# Designing a minibinder for a NIPSNAP domain-containing protein

Target, NIPSNAP domain-containing protein: MRGEDNMLVEMRTYRITAGKVPEFLKIYQDEGLGIITQYARLRGCWTQDSGTLNSVVFWWAYDDYSHRAAQRERLAADPQWQAFTPRIVPYLEHQESVFLVPAAFCPDV

Starting binder: STKEEYKALIKEMYALEVEIDKTKDPKEKERLLRKLEVYEPLDLYAEMGVEKLTEEQLQKALKGVRKRKKEFEKAEN

The predicted pose of the binder on its target:
């Protein structure tokens, strides 16, 4: 088993209500980030400056698909997370999820 | 109930993720990854917990999964 070969990234893209990206990000930072980072490793978070506007992109790292499944189940069962999600749901117009695996030359994360 | 159906499908999705990790044959792994896409409509809401989903969200997710399951099974021929 090799550590570098056991990385999975989930790229989650949220399309946010127009004009509300700063508000969404502040709520997420203040109320959600400290919770979800107990279960997944945040490798990046961006807003899109082109393409679909009002989009926020998260890169969440896991060891592999099994690890992701276990951590997502734990996250969904966490009472603090359950209390947080209603705060952001009203902002979410669309969500997408894509799984990424690193290329051989990908920087270590 | 709709919530019970949702919970069962989420467990199917997570079990499939475990199966993908155990699969060494590249062709079979690719097939399982395509199967995993069937559950994407559920996965978009799974982090919120089933008790926080509205009936509308539940029905939309289940309809999406049912449609994708049918398409996946058809493509398997």
């Amino acid at each position: 088993m090799r550590g570098e070969d056991n990385m999975l990234v989930e790229m989650r893209t949220y399309r946010i209500t127009a004009g509300k990206v700063p508000e969404f990000l502040k709520i997420y930072q203040d109320e959600g980030l400290g919770i979800i980072t107990q279960y997944a490793r945040l490798r990046g978070c961006w807003t899109q400056d082109s393409g679909t506007l009002n989009s926020v992109v998260f890169w969440w790292a896991y060891d592999d698909y099994s690890h992701r499944a276990a951590q997502r189940e734990r996250l969904a069962a966490d009472p603090q997370w359950q209390a947080f999600t209603p705060r952001i749901v009203p902002y979410l117009e669309h969500q997408e999820s894509v799984f990424l695996v690193p290329a051989a030359f990908c920087p270590d994360v | 109930s709709t919530k019970e159906e949702y919970k069962a499908l989420i467990k199917e999705m997570y079990a499939l993720e475990v199966e993908i990790d155990k699969t060494k044959d590249p062709k079979e792994k690719e097939r399982l990854l395509r199967k995993l896409e069937v559950y994407e409509p559920l996965d978009l809401y799974a982090e919120m917990g089933v008790e926080k989903l509205t009936e509308e969200q539940l029905q939309k997710a289940l309809k999406g999964v049912r449609k994708r399951k049918k398409e996946f099974e058809k493509a398997e021929n």

All structures and changes in binding are computational predictions, unconfirmed by measurement.

## Design 1

Q: Do p.Tyr6Phe, p.Glu17Met and p.Glu47Gly together help or hurt the starting binder?

A: They help predicted binding, and this design becomes the reference. Binder Met17 trades a salt bridge with target Arg68 for packing against Arg68 and Phe99. Binder Gly47 keeps a backbone hydrogen bond to target Trp81 but gives up target Tyr14 and Arg72. Binder position 6 makes no steady contact either way. Added nonpolar packing may outweigh the lost salt bridges, but no single mutation can be credited.

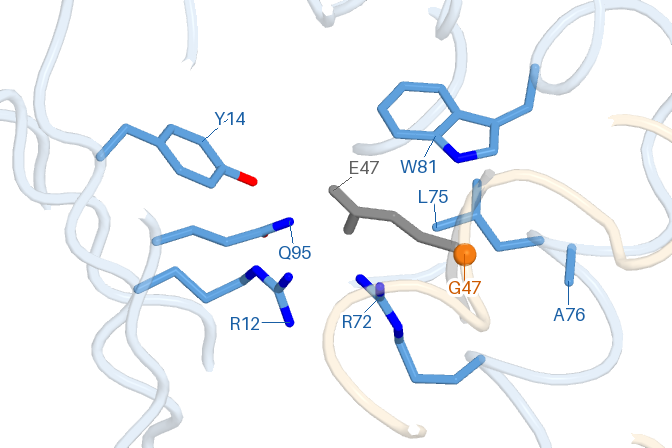
Binder p.Glu47Gly (old side chain gray, new orange) with target Tyr14, Arg72 and Trp81 (blue). Throughout, dashed lines are the polar contacts of just the one model drawn; the discussion ignores those that don't recur across predictions.

## Design 2

Q: Following p.Leu36Glu, how does the binder compare with the reference?

A: It is predicted to bind far worse. Binder Leu36 rests against target Tyr65 and Phe99, whereas glutamate only grazes Phe99. This aromatic patch probably suits a hydrophobic partner better than a carboxylate.

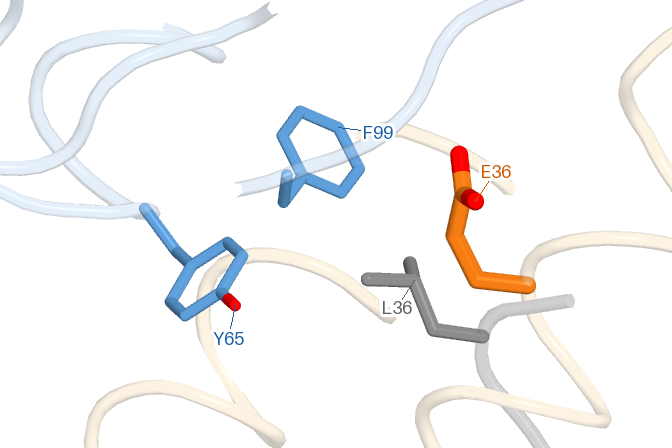
Binder p.Leu36Glu with target Tyr65 and Phe99.

## Design 3

Q: What verdict would you give p.Tyr14Asn?

A: Neutral; predicted binding is about flat. The smaller binder Asn14 still touches target Ala69 but not Glu73, suggesting that the tyrosine ring adds little.

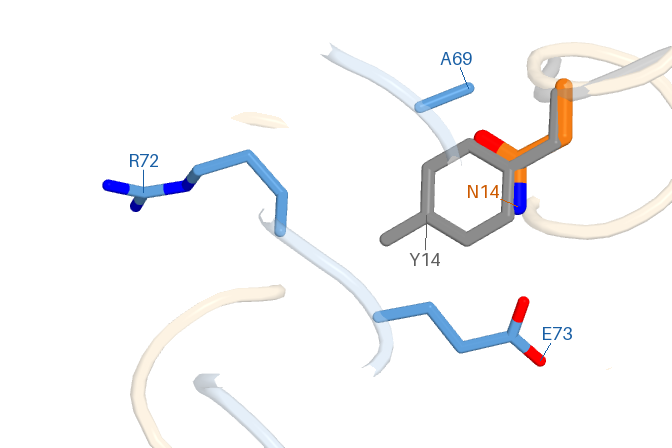
Binder p.Tyr14Asn with target Ala69, Arg72 and Glu73.

## Design 4

Q: Does p.Leu44Gln help or hurt?

A: It hurts predicted binding greatly. Binder Gln44 keeps the backbone hydrogen bond to target Gln95 and adds a bond to His94, but loses leucine's packing against Gln95 and Glu96. A polar contact seems a poor substitute for covering this strand.

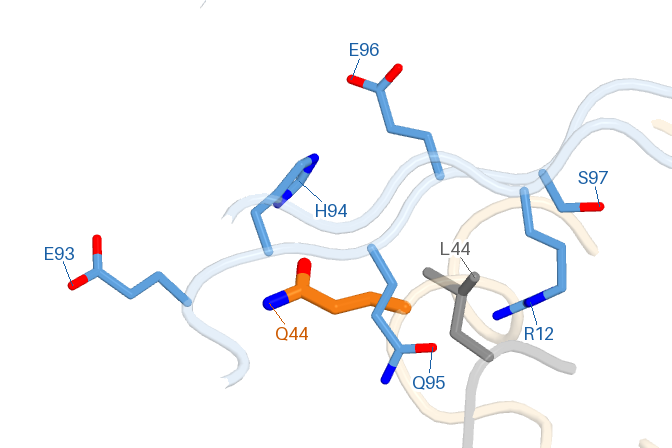
Binder p.Leu44Gln with target His94, Gln95 and Glu96.

## Design 5

Q: Following p.Tyr14Trp and p.Met48Val, how does binding compare with the reference?

A: It is predicted to be far worse. Binder Trp14 still meets target Ala69 and Glu73, while binder Val48 retains target Val89 and adds a backbone hydrogen bond to Thr85. These contacts do not explain the drop, and neither mutation is tested alone.

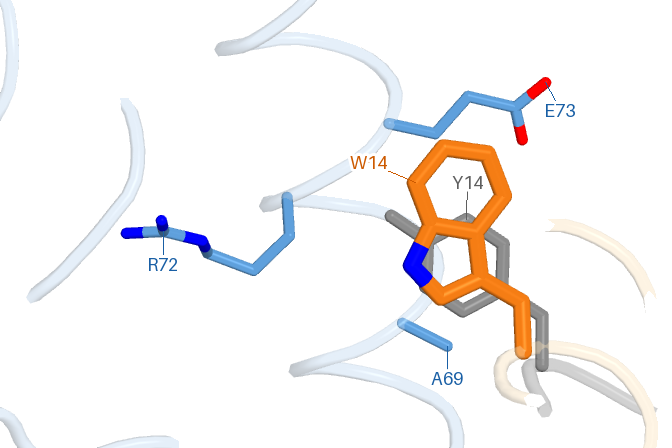
Binder p.Tyr14Trp with target Ala69, Arg72 and Glu73.

## Design 6

Q: What verdict would you give p.Tyr14Lys?

A: Neutral; modelled binding hardly moves. Binder Lys14 keeps target Ala69 and forms a salt bridge with Glu73, while binder Val18 loses target Ser66. The charge pair may only repay the cost of shedding water.

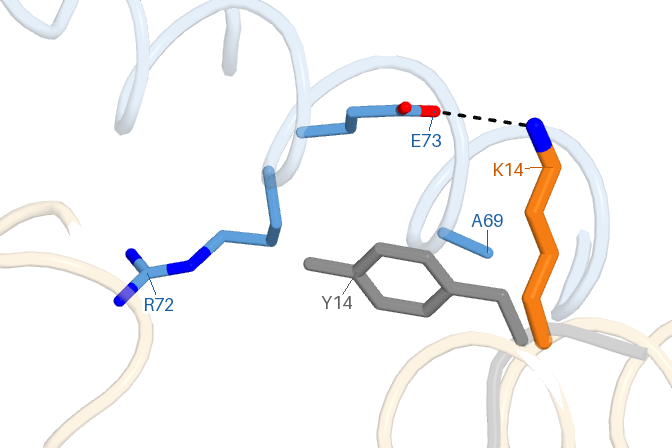
Binder p.Tyr14Lys with target Ala69 and Glu73.

## Design 7

Q: Do p.Val18Leu, p.Asp21Thr and p.Met48Asn help or hurt?

A: They hurt predicted binding severely. In the reference, binder Val18 touches target Ser66, binder Asp21 hydrogen-bonds to target Tyr65 and Ser66, and binder Met48 meets target Val89. The mutant cannot be placed reliably, so its contacts are unknown and blame cannot be assigned.

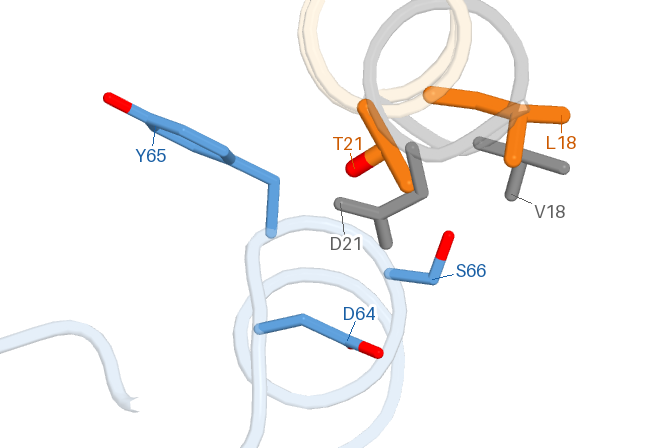
Binder p.Asp21Thr and p.Val18Leu with target Asp64, Tyr65 and Ser66.

## Design 8

Q: Following p.Leu44Thr, how does the binder compare with the reference?

A: It is expected to bind worse. Binder Thr44 still touches target Gln95 but loses the backbone hydrogen bond to it and the packing against Glu96. Threonine may be too short and polar to replace leucine.

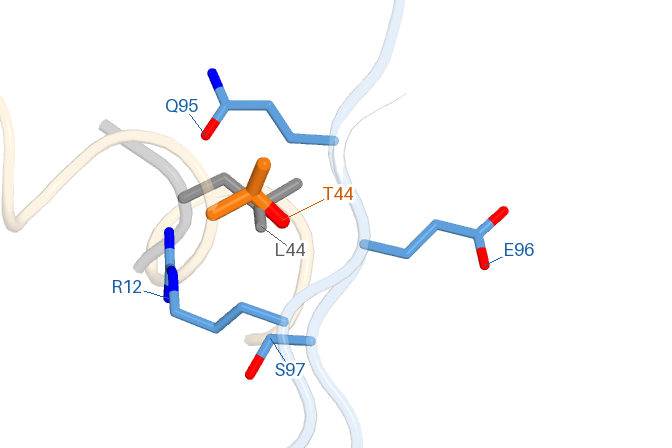
Binder p.Leu44Thr with target Gln95 and Glu96.

## Design 9

Q: What verdict would you give p.Asp21Ser?

A: Unfavourable; predicted binding goes down. Binder Ser21 preserves the hydrogen bonds to the backbone of target Tyr65 and Ser66, but loses the bond to the Ser66 side chain and the packing against Asp64 and Tyr65. Aspartate probably caps the start of this target helix better, despite the like charge of nearby Asp64.

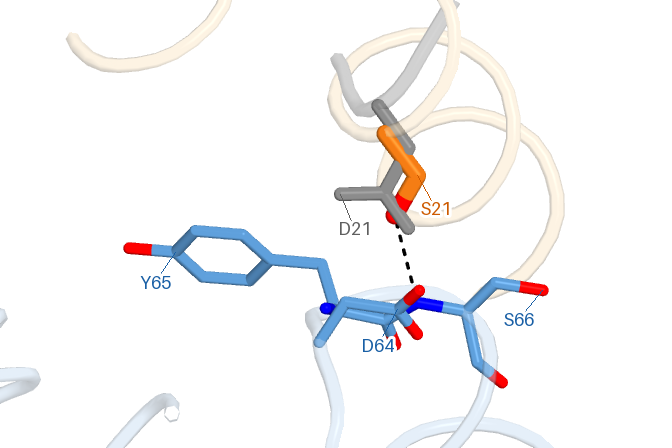
Binder p.Asp21Ser with target Asp64, Tyr65 and Ser66.

## Design 10

Q: Do p.Asp21Ile and p.Leu36Val help or hurt?

A: They hurt computed binding badly. No trustworthy structure emerges, so any explanation is tentative. The side chain of binder Ile21 cannot hydrogen-bond to target Tyr65 and Ser66 as aspartate does, and binder Val36 may fall short of target Tyr65 and Phe99.

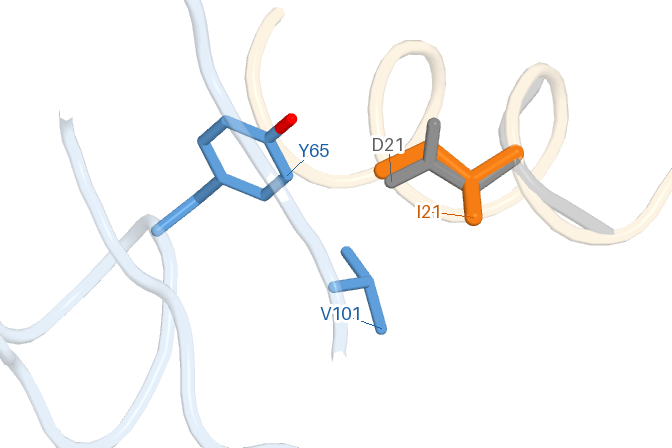
Binder p.Asp21Ile with target Tyr65 and Val101, the old binder overlaid on the new pose.

## Design 11

Q: Following p.Met17Trp and p.Asp21Val, how does binding compare with the reference?

A: It is predicted to be far worse, and the binder's placement is again uncertain. Binder Trp17 might crowd methionine's site among target Tyr65, Arg68, Ala69 and Phe99, while binder Val21 lacks aspartate's capping oxygens. Either or both could be responsible.

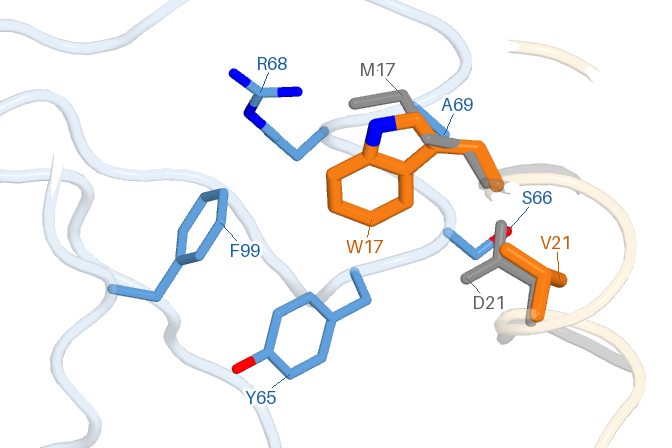
Binder p.Met17Trp and p.Asp21Val with target Tyr65, Ser66 and Phe99, the old binder overlaid on the new pose.

## Design 12

Q: What verdict would you give p.Tyr14Asn with p.Lys52Asn?

A: Favourable; predicted binding goes up, and both mutations enter the reference. In the binder's loop, Lys52 simply leans on target Gln82, whereas Asn52 hydrogen-bonds to that residue's backbone and to target Thr85, and touches Pro86. Binder Leu44 also gains target Arg12 and Ser97, and binder Met48 gains Thr85. Binder Asn14, touching only target Ala69, is neutral alone in design 3, so Asn52 probably drives the gain.

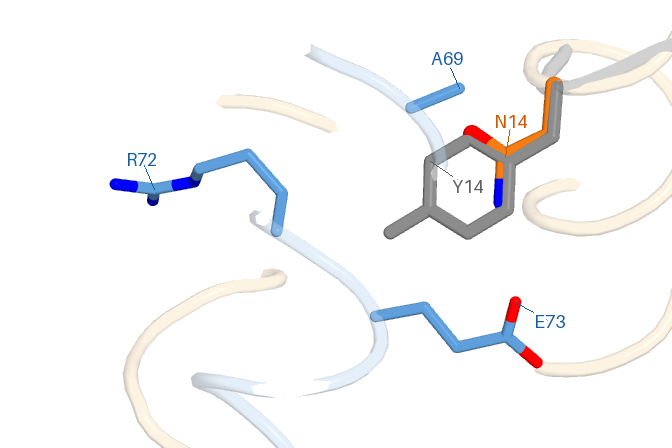
Binder p.Tyr14Asn with target Ala69, Arg72 and Glu73.

## Design 13

Q: Do p.Met13Leu, p.Glu40Gly and p.Leu44Glu help or hurt?

A: They hurt predicted binding. Binder positions 13 and 40 lose only faint contacts, with target Arg68 and Ser97 respectively. Binder Glu44 gains target His94 but stops packing along Gln95 to Ser97, and binder Asp43 loses its salt bridge to target Arg68. Removing Leu44 is a plausible cause, although glycine could also loosen the binder's second helix.

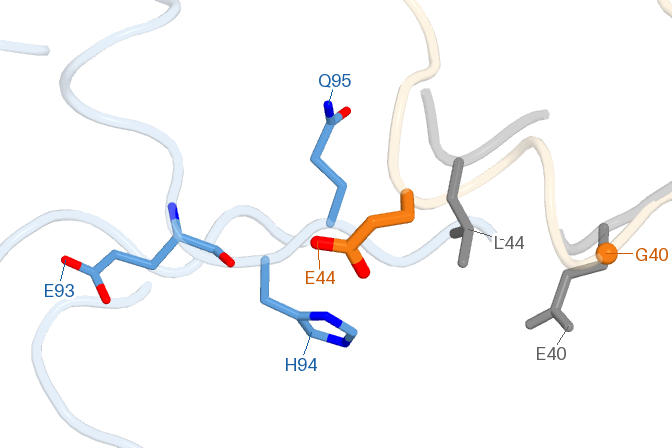
Binder p.Leu44Glu and p.Glu40Gly with target Glu93, His94 and Gln95, the old binder overlaid on the new pose.

## Design 14

Q: Following p.Met48Ser, how does the binder compare with the reference?

A: It is predicted to bind worse. Binder Ser48 keeps the backbone hydrogen bond to target Thr85 but no longer nestles against Thr85 and Val89. That surface seems to need methionine's nonpolar reach.

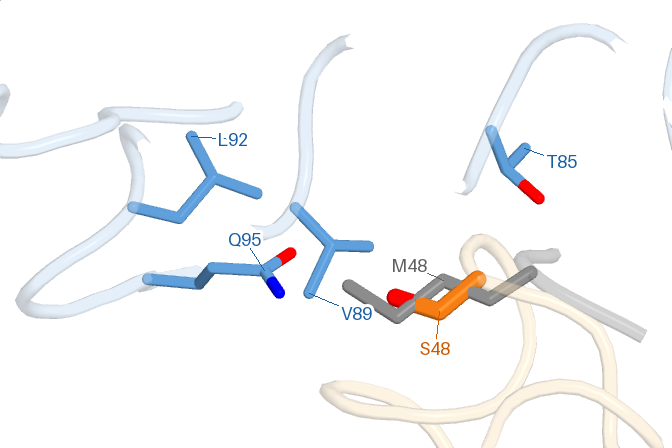
Binder p.Met48Ser with target Thr85 and Val89.

## Design 15

Q: What verdict would you give p.Glu40Lys?

A: Favourable; computed binding rises, and Lys40 joins the reference. Binder Glu40 only brushes target Ser97, whereas lysine lies against it and hydrogen-bonds to its backbone. Unlike glutamate, lysine can donate a hydrogen bond to a strand carbonyl, which may explain the gain.

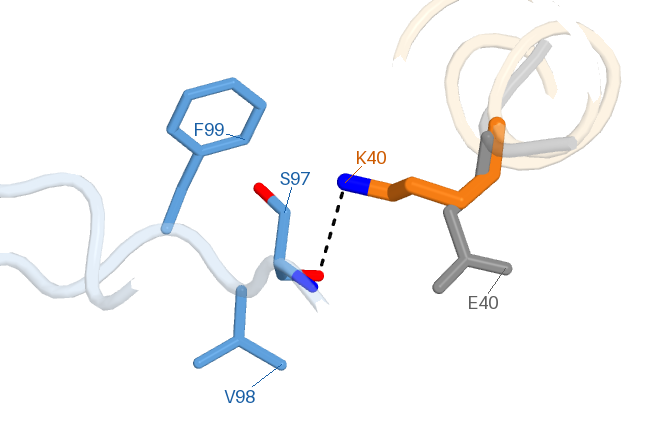
Binder p.Glu40Lys with target Ser97, Val98 and Phe99.

## Design 16

Q: Do p.Asn14Tyr, p.Met17Glu and p.Lys40Glu help or hurt?

A: They hurt predicted binding. Binder Tyr14 regains target Arg72 and Glu73, and binder Glu17 recovers its salt bridge to target Arg68 but loses Phe99. Binder Glu40 gives up the hydrogen bond to target Ser97. Undoing design 15 could alone explain the decline, so the contribution of binder Met17 remains unresolved.

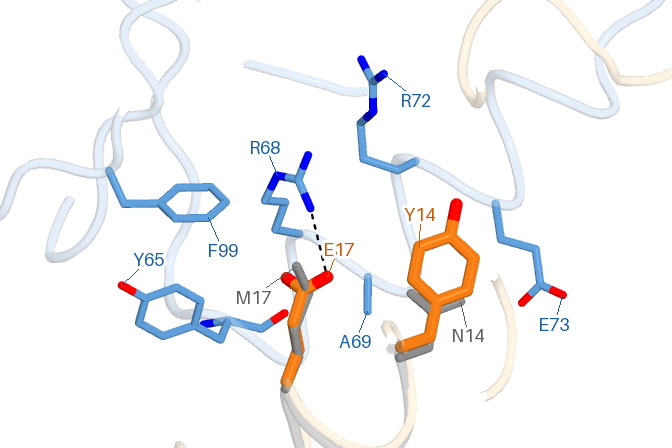
Binder p.Met17Glu and p.Asn14Tyr with target Arg68, Arg72, Glu73 and Phe99.

## What this target wants

Design 15 is the best overall and is predicted to bind far better than the start. It carries p.Tyr6Phe, p.Tyr14Asn, p.Glu17Met, p.Glu40Lys, p.Glu47Gly and p.Lys52Asn.

Final binder: STKEEFKALIKEMNALMVEIDKTKDPKEKERLLRKLEVYKPLDLYAGMGVENLTEEQLQKALKGVRKRKKEFEKAEN

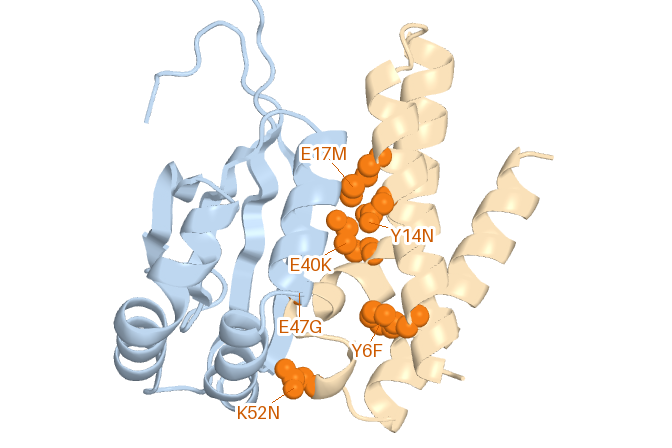
The final complex, with the target pale blue, the binder pale orange and side chains that differ from the start as orange spheres.

The predictions favour hydrophobic side chains with enough reach at three binder positions: Leu36 against target Tyr65 and Phe99, Leu44 along target Gln95 to Ser97, and Met48 against target Thr85 and Val89. Binder Met17 fits this pattern, though it is never tested alone.

They also favour polar binder residues that engage the target's backbone: Asp21 at target Tyr65 and Ser66, Lys40 at target Ser97, and probably Asn52 at target Gln82. Binder position 14 accepts tyrosine, asparagine or lysine about equally.

The changes to avoid, on these predictions, are replacing binder Asp21 and putting polar or charged side chains at binder positions 36, 44 or 48, even where they offer a new hydrogen bond.